# Nanobody swaps against a TetR family regulator

The target was a TetR family transcriptional regulator from Actinomycetes.

Target sequence: MSSLGRIQRTAVGLFAVRGFAATGIREISRGANLNSATLYHYAGGKEELLATIMRACLTELVRAGTDAVEATGDPAVQLVRLVRAHVAVEAINPLTARVTDREVHSLTGANHVEIMRLRDQYEGLFRDVLGLGAAVGEFQLTDPRITRLALIEMCNGVANWYSPDGPLAVPDLAARFAELAGRMVGSRQVTADEYAPDIEVPRLESEPSHEEVPA

Starting nanobody, numbered sequentially along the chain: QVQLVESGGGSAQPGGSLRLSCAVSGSLSNLDSVGWFRQAPGKQRELVARISVKNGKINYADSVKGRFTISRDNGWNTVYLQSNSLKPEDSAVYYCNVRKIDPDNGLLLRYWGQGTQVTVSS

Predicted structure:
């Protein structure tokens, strides 16, 4: 288990519960069982730690989303695959996903620019799928920008309430969200044979266990 | 920066075979995947086959499974697509593709060749 991984998990747990601004570097050091000098060596400080966490999460979102849309030229299938991948990332990595979504404005300078570029790359996947679907007559969009925002926010919400101890496994949850997305845009139904197999989504090193989350 | 040059396209009869090659030059560090895509007139570019560099997994489009085989040399300098049992619906421009992930900022970078035409007579 790497020291950086332990630092990241501690930080995500604190950031998700208290917020970035309210979390001190010494709290992170104590939670990771490291002194502050060692933490600065591995992470470069609180803002650099946040940027590293967010970069890894957004890179995975972009990779999973790109794999999802590249497998087909059919925008209905692309949308289903993309929503399913996004839901899976949110369900498997809920605290990291929450921090990545909520804390962008806590970054400054080059870190902010880099993270915004990754966010733009990821949102571009939704924009392009929605644009293609509208252009070929598959989707009925009255406002493509609002539709994109609604889809992404609907999927992001998974991180706030999904529990693996509940009745739905991730693939079943993803199927429900893909159905809702299709209804939102007026798309035809897409069968499991068309969207299978699902993109593999890893648990990120930054995602804390239940035991690692502060009370 | 990466440069890709496809070759091996041409005309074939139904049931025939073609072997496509892609010469990959430039920086090969941080490769994420290599693959082949195709685009028929009036259609979107779509995946044909891809190799993940990290784990070696290969994905094929359902329409080519069992007929097409992607491969590469040990150095990732050449990527091949052996295209057997060709059908008229395989007619398209075939593009080589390389994906890299920038290790500093995490951006996914995609590189494309110029394409090579495959035409299968009807």
């Amino acid at each position: 288990m790497s020291s950086l991984g332990r630092i990241q998990r501690t930080a995500v747990g604190l950031f998700a519960v208290r917020g970035f601004a309210a979390t001190g570097i010494r709290e992170i050091s104590r939670g990771a069982n490291l002194n502050s000098a060692t933490l600065y060596h591995y992470a470069g400080g609180k803002e650099e730690l946040l940027a590293t966490i967010m970069r890894a999460c957004l890179t995975e979102l972009v990779r999973a989303g790109t794999d999802a849309v590249e497998a087909t030229g059919d925008p209905a299938v692309q949308l289903v695959r993309l929503v399913r991948a996004h839901v899976a990332v949110e369900a498997i990595n809920p605290l990291t996903a929450r921090v990545t979504d909520r804390e962008v404005h806590s970054l400054t300078g080059a870190n902010h620019v880099e993270i915004m570029r990754l966010r733009d790359q990821y949102e571009g996947l939704f924009r392009d799928v929605l644009g293609l679907g509208a252009a070929v007559g598959e989707f009925q969009l009255t406002d493509p920008r609002i539709t994109r925002l609604a889809l992404i926010e609907m999927c992001n919400g998974v991180a706030n309430w999904y529990s693996p101890d509940g009745p739905l496994a991730v693939p079943d949850l993803a199927a429900r969200f893909a159905e809702l997305a299709g209804r939102m845009v007026g798309s035809r139904q897409v069968t499991a044979d068309e969207y299978a197999p699902d993109i593999e989504v890893p648990r990120l090193e930054s995602e804390p266990s239940h035991e690692e989350v502060p009370a | 920066q990466v440069q890709l040059v496809e070759s091996g396209g041409g005309s074939a009869q139904p049931g025939g075979s073609l072997r496509l090659s892609c010469a990959v030059s430039g920086s090969l560090s941080n490769l994420d995947s290599v693959g082949w895509f195709r685009q028929a007139p009036g259609k979107q570019r779509e995946l044909v086959a891809r190799i993940s560099v990290k784990n070696g997994k290969i994905n094929y489009a359902d329409s080519v499974k069992g007929r097409f085989t992607i491969s590469r040399d040990n150095g990732w300098n050449t990527v091949y697509l052996q295209s057997n049992s060709l059908k008229p619906e395989d007619s398209a421009v075939y593009y080589c593709n390389v994906r890299k992930i920038d290790p500093d900022n995490g951006l996914l970078l995609r590189y494309w060749g110029q394409g090579t035409q495959v035409t299968v007579s009807s």

All structures and binding effects here were computed, and none was measured.

## Arginines at the acidic patch

Trial 1 changed the starting design, the first reference, with D to S at position 32, R to K at 99 and D to Y at 104. D32 had grazed target R63, R99 had formed salt bridges with target D67 and E70, and D104 had a backbone hydrogen bond with target R55. The swaps were expected to weaken the complex greatly. No reliable pose emerged; lysine may have failed to span both carboxylates, though it was not tested alone.

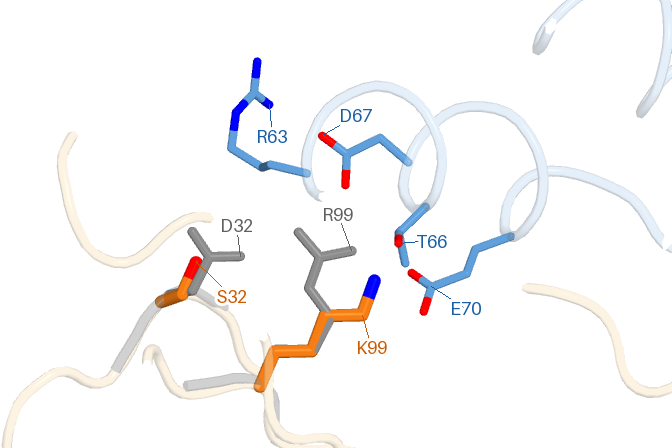
R to K at 99 and D to S at 32 on the reference pose near target R63, D67 and E70, with old side chains gray, new ones orange and target residues blue. The close-ups each come from a single predicted structure, whose polar contacts are dashed; some don't hold up in repeat predictions, and the text doesn't count them.

Trial 2 made R to E at position 50, I to K at 101 and N to G at 105. R50 had paired with target D67 and E70, while I101 lay against target T59 and N105 against target E114. The predicted effect on binding was strongly unfavorable. The binder could not be placed with confidence, and putting an acid opposite two acids was a plausible cause.

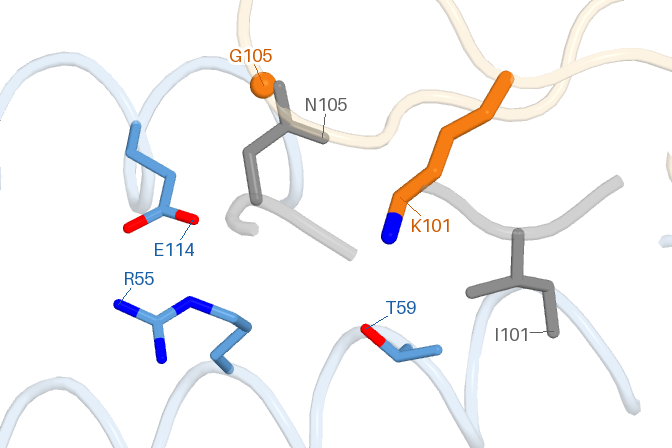
N to G at 105 and I to K at 101, with target R55, T59 and E114.

## The tip of CDR3

Trial 3 combined D to N at position 104 with G to P at 106, whose old residues had backbone hydrogen bonds with target R55 and T59, respectively. My read of the prediction: probably a large loss in affinity. The pose became uncertain. Proline lacks a backbone NH and restricts the chain, so it may have disrupted a turn that glycine allowed.

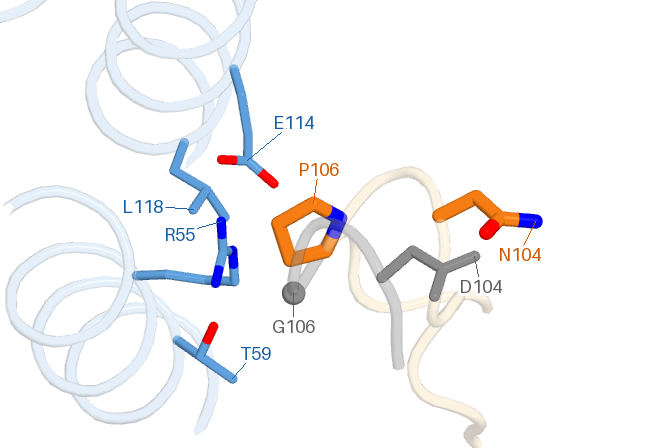
G to P at 106 and D to N at 104, with target R55, T59, E114 and L118.

Trial 4 tried D to W at position 104 and N to R at 105, which had met target R55 and E114. This pair was expected to leave the complex much weaker. No trustworthy arrangement was found. Arginine could in principle pair with E114, but two bulky residues may have crowded the loop tip.

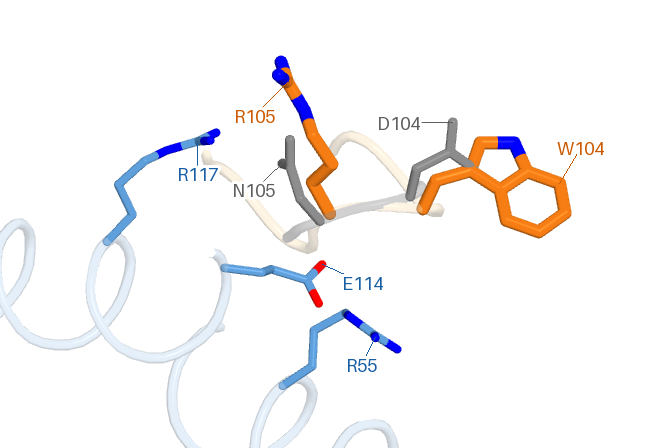
N to R at 105 and D to W at 104, with target R55, E114 and R117.

Trial 5 made N to S at position 105 and G to P at 106, at the contacts with target E114 and T59. The computed effect on binding was heavily unfavorable, and the pose was unresolved. Proline at 106 had now failed with two different partners, which made it suspect without isolating it.

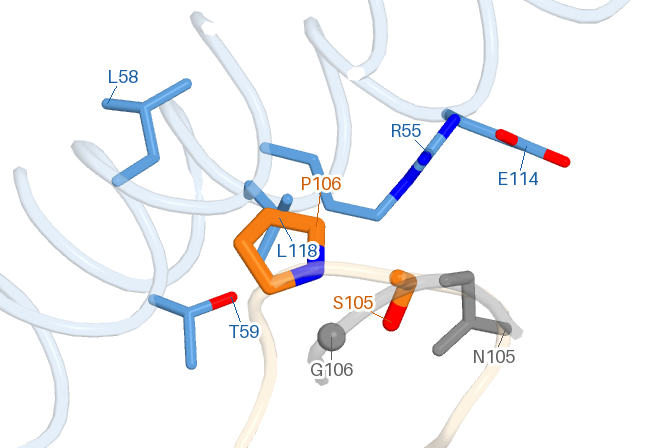
G to P at 106 and N to S at 105 on the reference pose, near target R55, T59 and E114.

## Charged contacts and their neighbors

Trial 6 paired R to K at position 99, which had bridged target D67 and E70, with N to D at 105, beside target E114. I read the prediction as a steep drop in affinity. No dependable pose remained. Aspartate may have repelled E114, and lysine offers fewer hydrogen bonds than arginine.

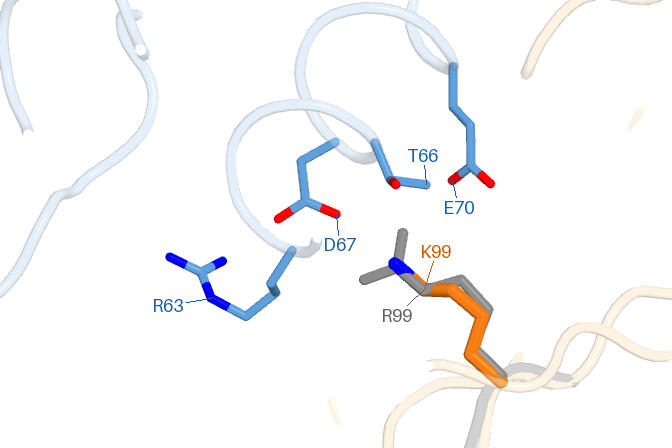
R to K at 99 on the reference pose, with target R63, T66, D67 and E70.

Trial 7 made R to K at position 99, L to I at 108 and R to Y at 110. Both arginines had paired with target E70, and R99 with D67 too. L108 had rested on target V62 and T66, with a backbone hydrogen bond to Q121. The set was expected to weaken the complex severely. Its placement was uncertain, perhaps because two partners of E70 were altered at once.

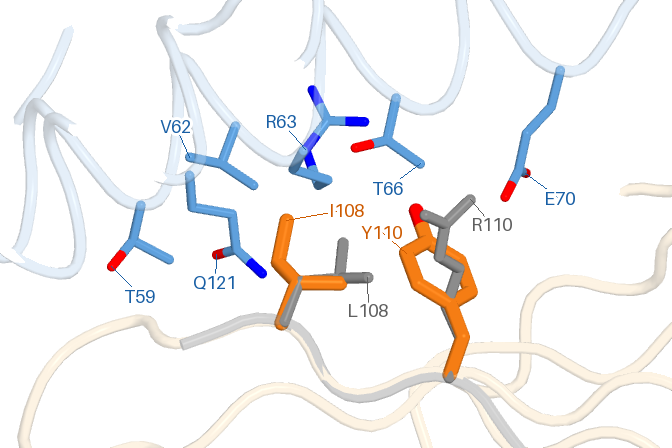
L to I at 108 and R to Y at 110 on the reference pose, near target V62, T66, E70 and Q121.

Trial 8 combined D to E at position 32, which had brushed target R63, with D to T at 104, which had hydrogen-bonded to target R55. The predicted effect on binding was favorable, and this design became the reference. E32 settled against R63, while T104 only skimmed target R55 and E114. Glutamate's extra reach may have helped, though either swap could have been responsible.

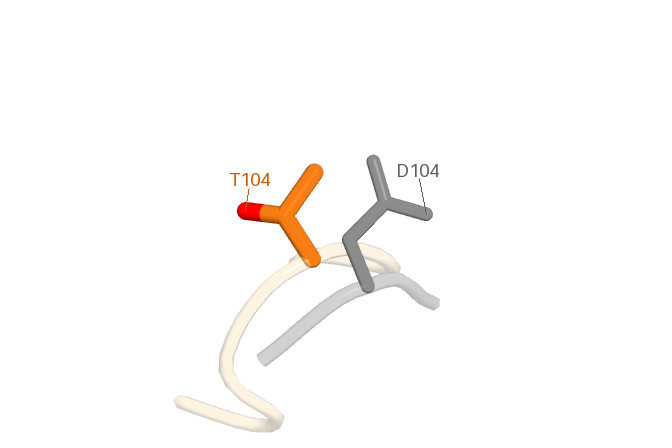
D to T at 104, with no target residue close enough to draw.

Trial 9 tried N to F at position 105, against target E114, and R to W at 110, salt-bridged to target E70. My read was a large predicted loss in affinity. The binder moved to a different pose, where F105 had no lasting contact and W110 lay against target H41, A43, G44 and E48, with backbone hydrogen bonding to H41. The aromatic pair apparently suited the original, acidic site poorly.

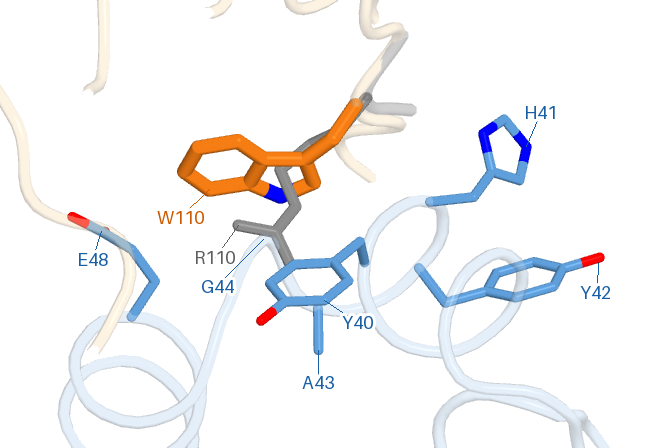
R to W at 110 near target H41, A43, G44 and E48, with the reference laid onto the new pose.

Trial 10 made R to H at position 50, the partner of target D67 and E70, and I to N at 101, which had leaned on target T59. The swaps were expected to weaken the complex sharply. The model settled on no pose. Histidine is short and mostly neutral, so both replacements at 50 probably gave up the salt bridges, although both came with a polar residue at 101.

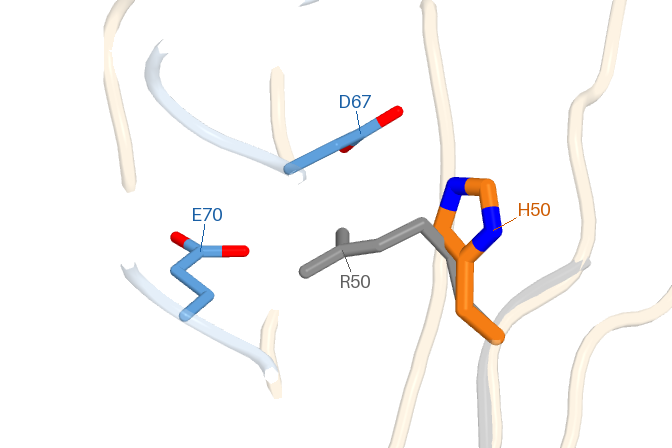
R to H at 50 on the reference pose, with target D67 and E70.

Trial 11 introduced R to L at position 99 and N to L at 105. In this reference, R99 had touched target T66 as well as bridging D67 and E70, and N105 had met target E114. The modelled effect on binding was very unfavorable, with no credible pose. Leucine likely left those carboxylates short of polar partners.

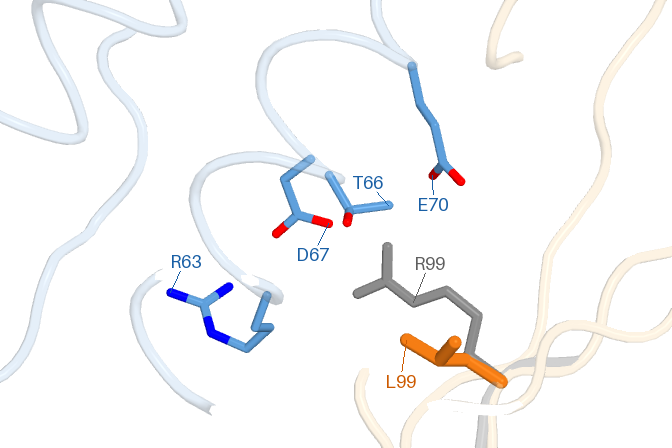
R to L at 99 on the reference pose, with target R63, T66, D67 and E70.

## The CDR3 flank

Trial 12 made T to D at position 104, N to T at 105 and L to M at 108. T104 had skimmed target R55 and E114, N105 had met E114, and L108 had contacted target V62, T66 and Q121. I took the prediction as a large fall in affinity. The new residues kept those contacts, but binder I101 lost target T59. The loop may have shifted, though the contacts hardly explained so large a drop.

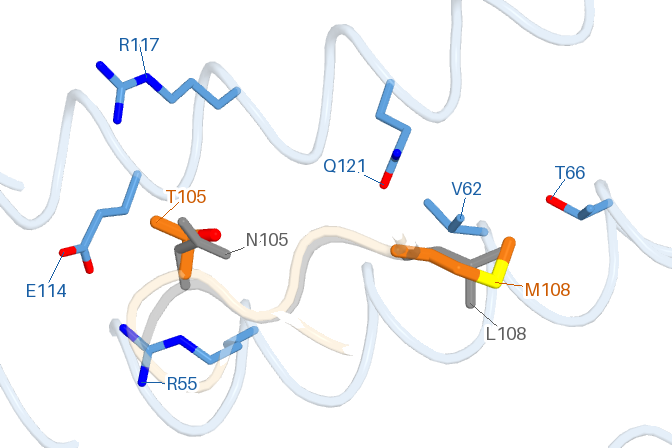
L to M at 108 and N to T at 105, with target V62, T66, E114 and Q121.

Trial 13 paired L to E at position 108, lying on target V62 and T66, with R to K at 110, bridged to target E70. The pair was expected to make the complex far weaker. No pose could be trusted, perhaps because a charge was pressed against the largely nonpolar surface leucine had covered.

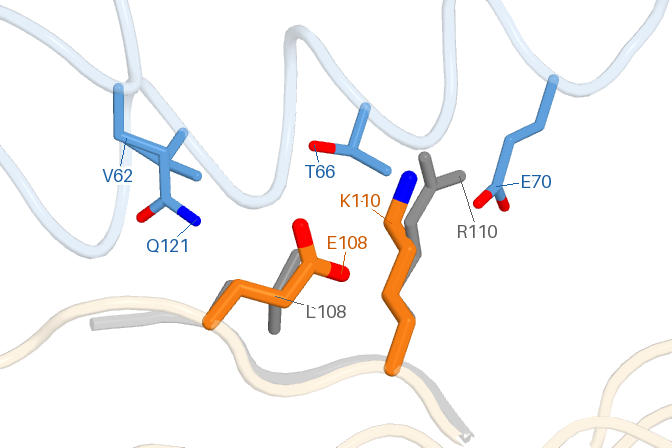
L to E at 108 and R to K at 110 on the reference pose, with target V62, T66, E70 and Q121.

Trial 14 paired L to M at position 108 with R to K at 110, at those same target contacts. The computed effect on binding was favorable, and both swaps entered the reference. M108 kept V62, T66 and the backbone bond to Q121 and also reached target R63, while K110 held the salt bridge with E70. Only position 108 differed from trial 13, so methionine clearly outdid glutamate there, probably by being nonpolar. Its advantage over leucine was less certain, given the accompanying lysine and the result of trial 12.

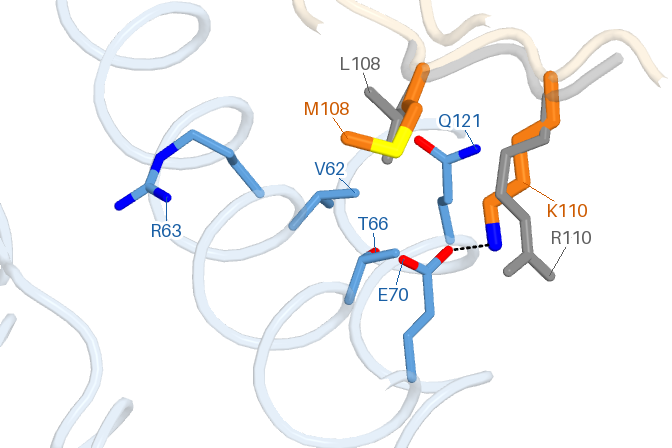
L to M at 108 and R to K at 110, with target V62, R63, T66, E70 and Q121.

## CDR2 and the interface rim

Trial 15 made S to R at position 52 and D to P at 102, neither of which had held a target contact. My read: probably no real difference in predicted affinity, so the reference stayed. R52 formed a salt bridge with target D67 but sat near the like charge of target R63. P102 stayed clear of the target, and binder L107 lost target Q121. The gains and costs may have cancelled.

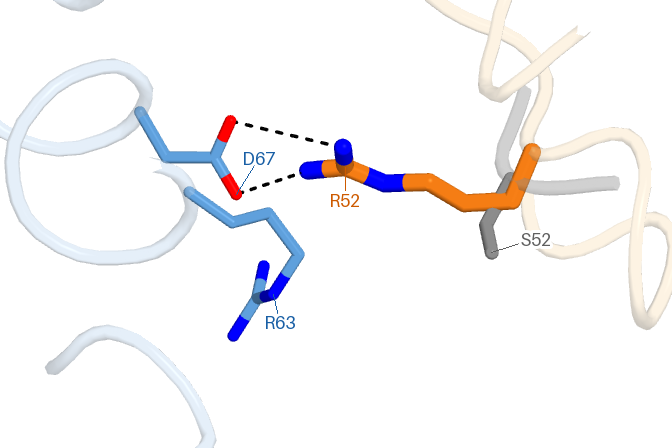
S to R at 52, with target R63 and D67.

Trial 16 combined S to A at position 33, S to R at 52 and G to D at 56, all previously without a stable target contact. The swaps were expected to strengthen the complex, and the design became the reference. R52 again bridged to target D67 near R63, and binder framework residue E46 gained contact with target T72. A33 and D56 made no lasting contact. The salt bridge may have paid off with position 102 unchanged, or the other swaps may have helped indirectly.

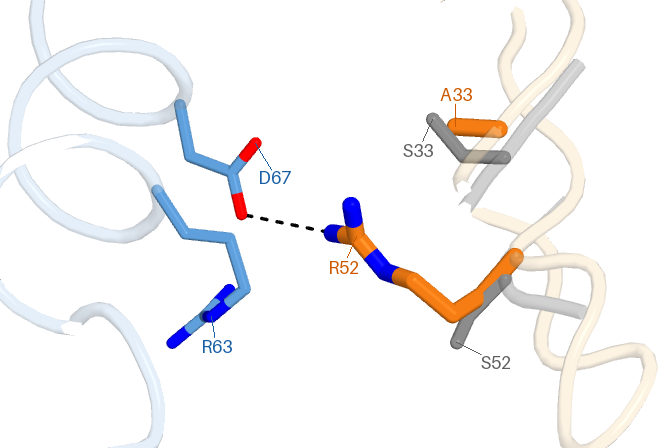
S to R at 52 and S to A at 33, with target R63 and D67.

Trial 17 tried R to L at position 52, the partner of target D67, and L to Y at 107, nestled against target R117, L118 and Q121. The predicted effect on binding was unfavorable. L52 lost touch with the target, Y107 retained only R117, and binder R99 left target T66. The missing salt bridge and a poorer fit of the ring could both have contributed.

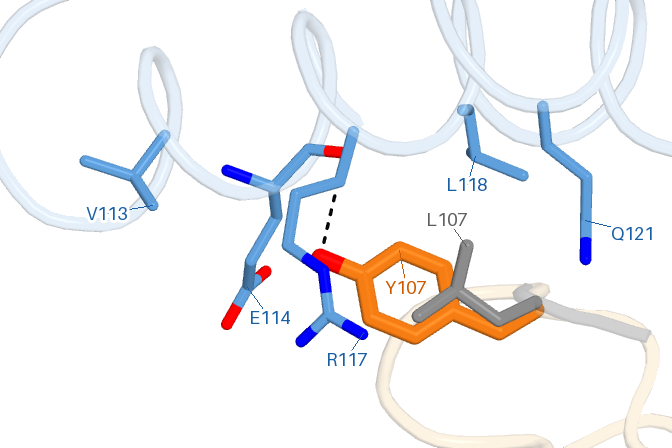
L to Y at 107, with target R117, L118 and Q121.

Trial 18 made V to A at position 34, D to G at 56 and P to A at 103, none in regular contact with the target. I read the predicted affinity as about the same, and the swaps were not kept. The new residues also stayed off the target, suggesting that D56 had not been essential in trial 16.

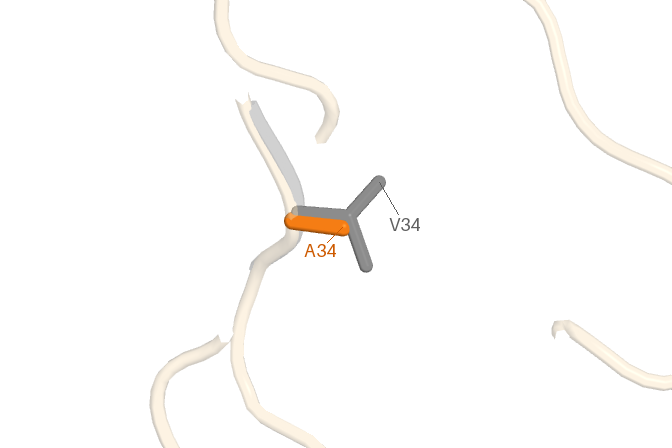
V to A at 34, with no target residue close enough to draw.

## What the target wants

The best design came from trial 16 and carried E32, A33, R52, D56, T104, M108 and K110. It had a confidently modelled interface and far better predicted binding than the start, although the contact between E32 and target R63 did not persist.

Final sequence: QVQLVESGGGSAQPGGSLRLSCAVSGSLSNLEAVGWFRQAPGKQRELVARIRVKNDKINYADSVKGRFTISRDNGWNTVYLQSNSLKPEDSAVYYCNVRKIDPTNGLMLKYWGQGTQVTVSS

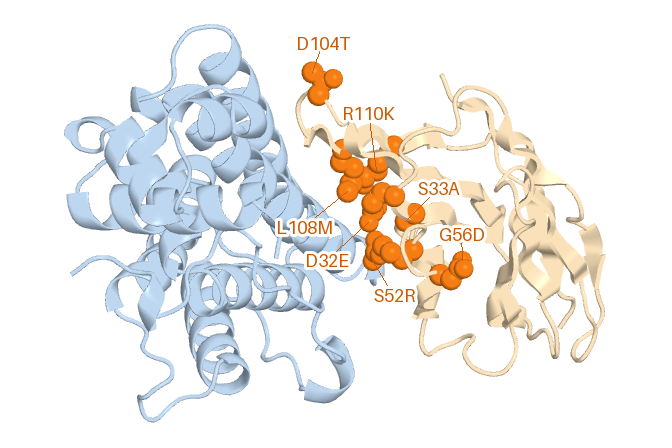
The final complex, with the target pale blue, the binder pale orange and side chains that differ from the start as orange spheres.

The predictions favored positive charge around target D67 and E70: arginine at binder positions 50 and 99, arginine or lysine at 110, and possibly arginine at 52. They also favored nonpolar side chains along the target's helices, with I101 on T59, L107 against R117, L118 and Q121, and leucine or methionine at 108 over V62 and T66. At the loop tip they favored keeping N105 and G106, since every variant replacing either fared far worse. Binder F37, Q44, E46 and L47 supplied framework contacts and K57 paired with target E200, but none was varied.

The predictions argued most directly against glutamate at 108. They also disfavored losing the arginines at 50 and 99, proline at 106, and aromatic residues at 104, 105, 107 or 110, though each of these was seen only alongside other swaps.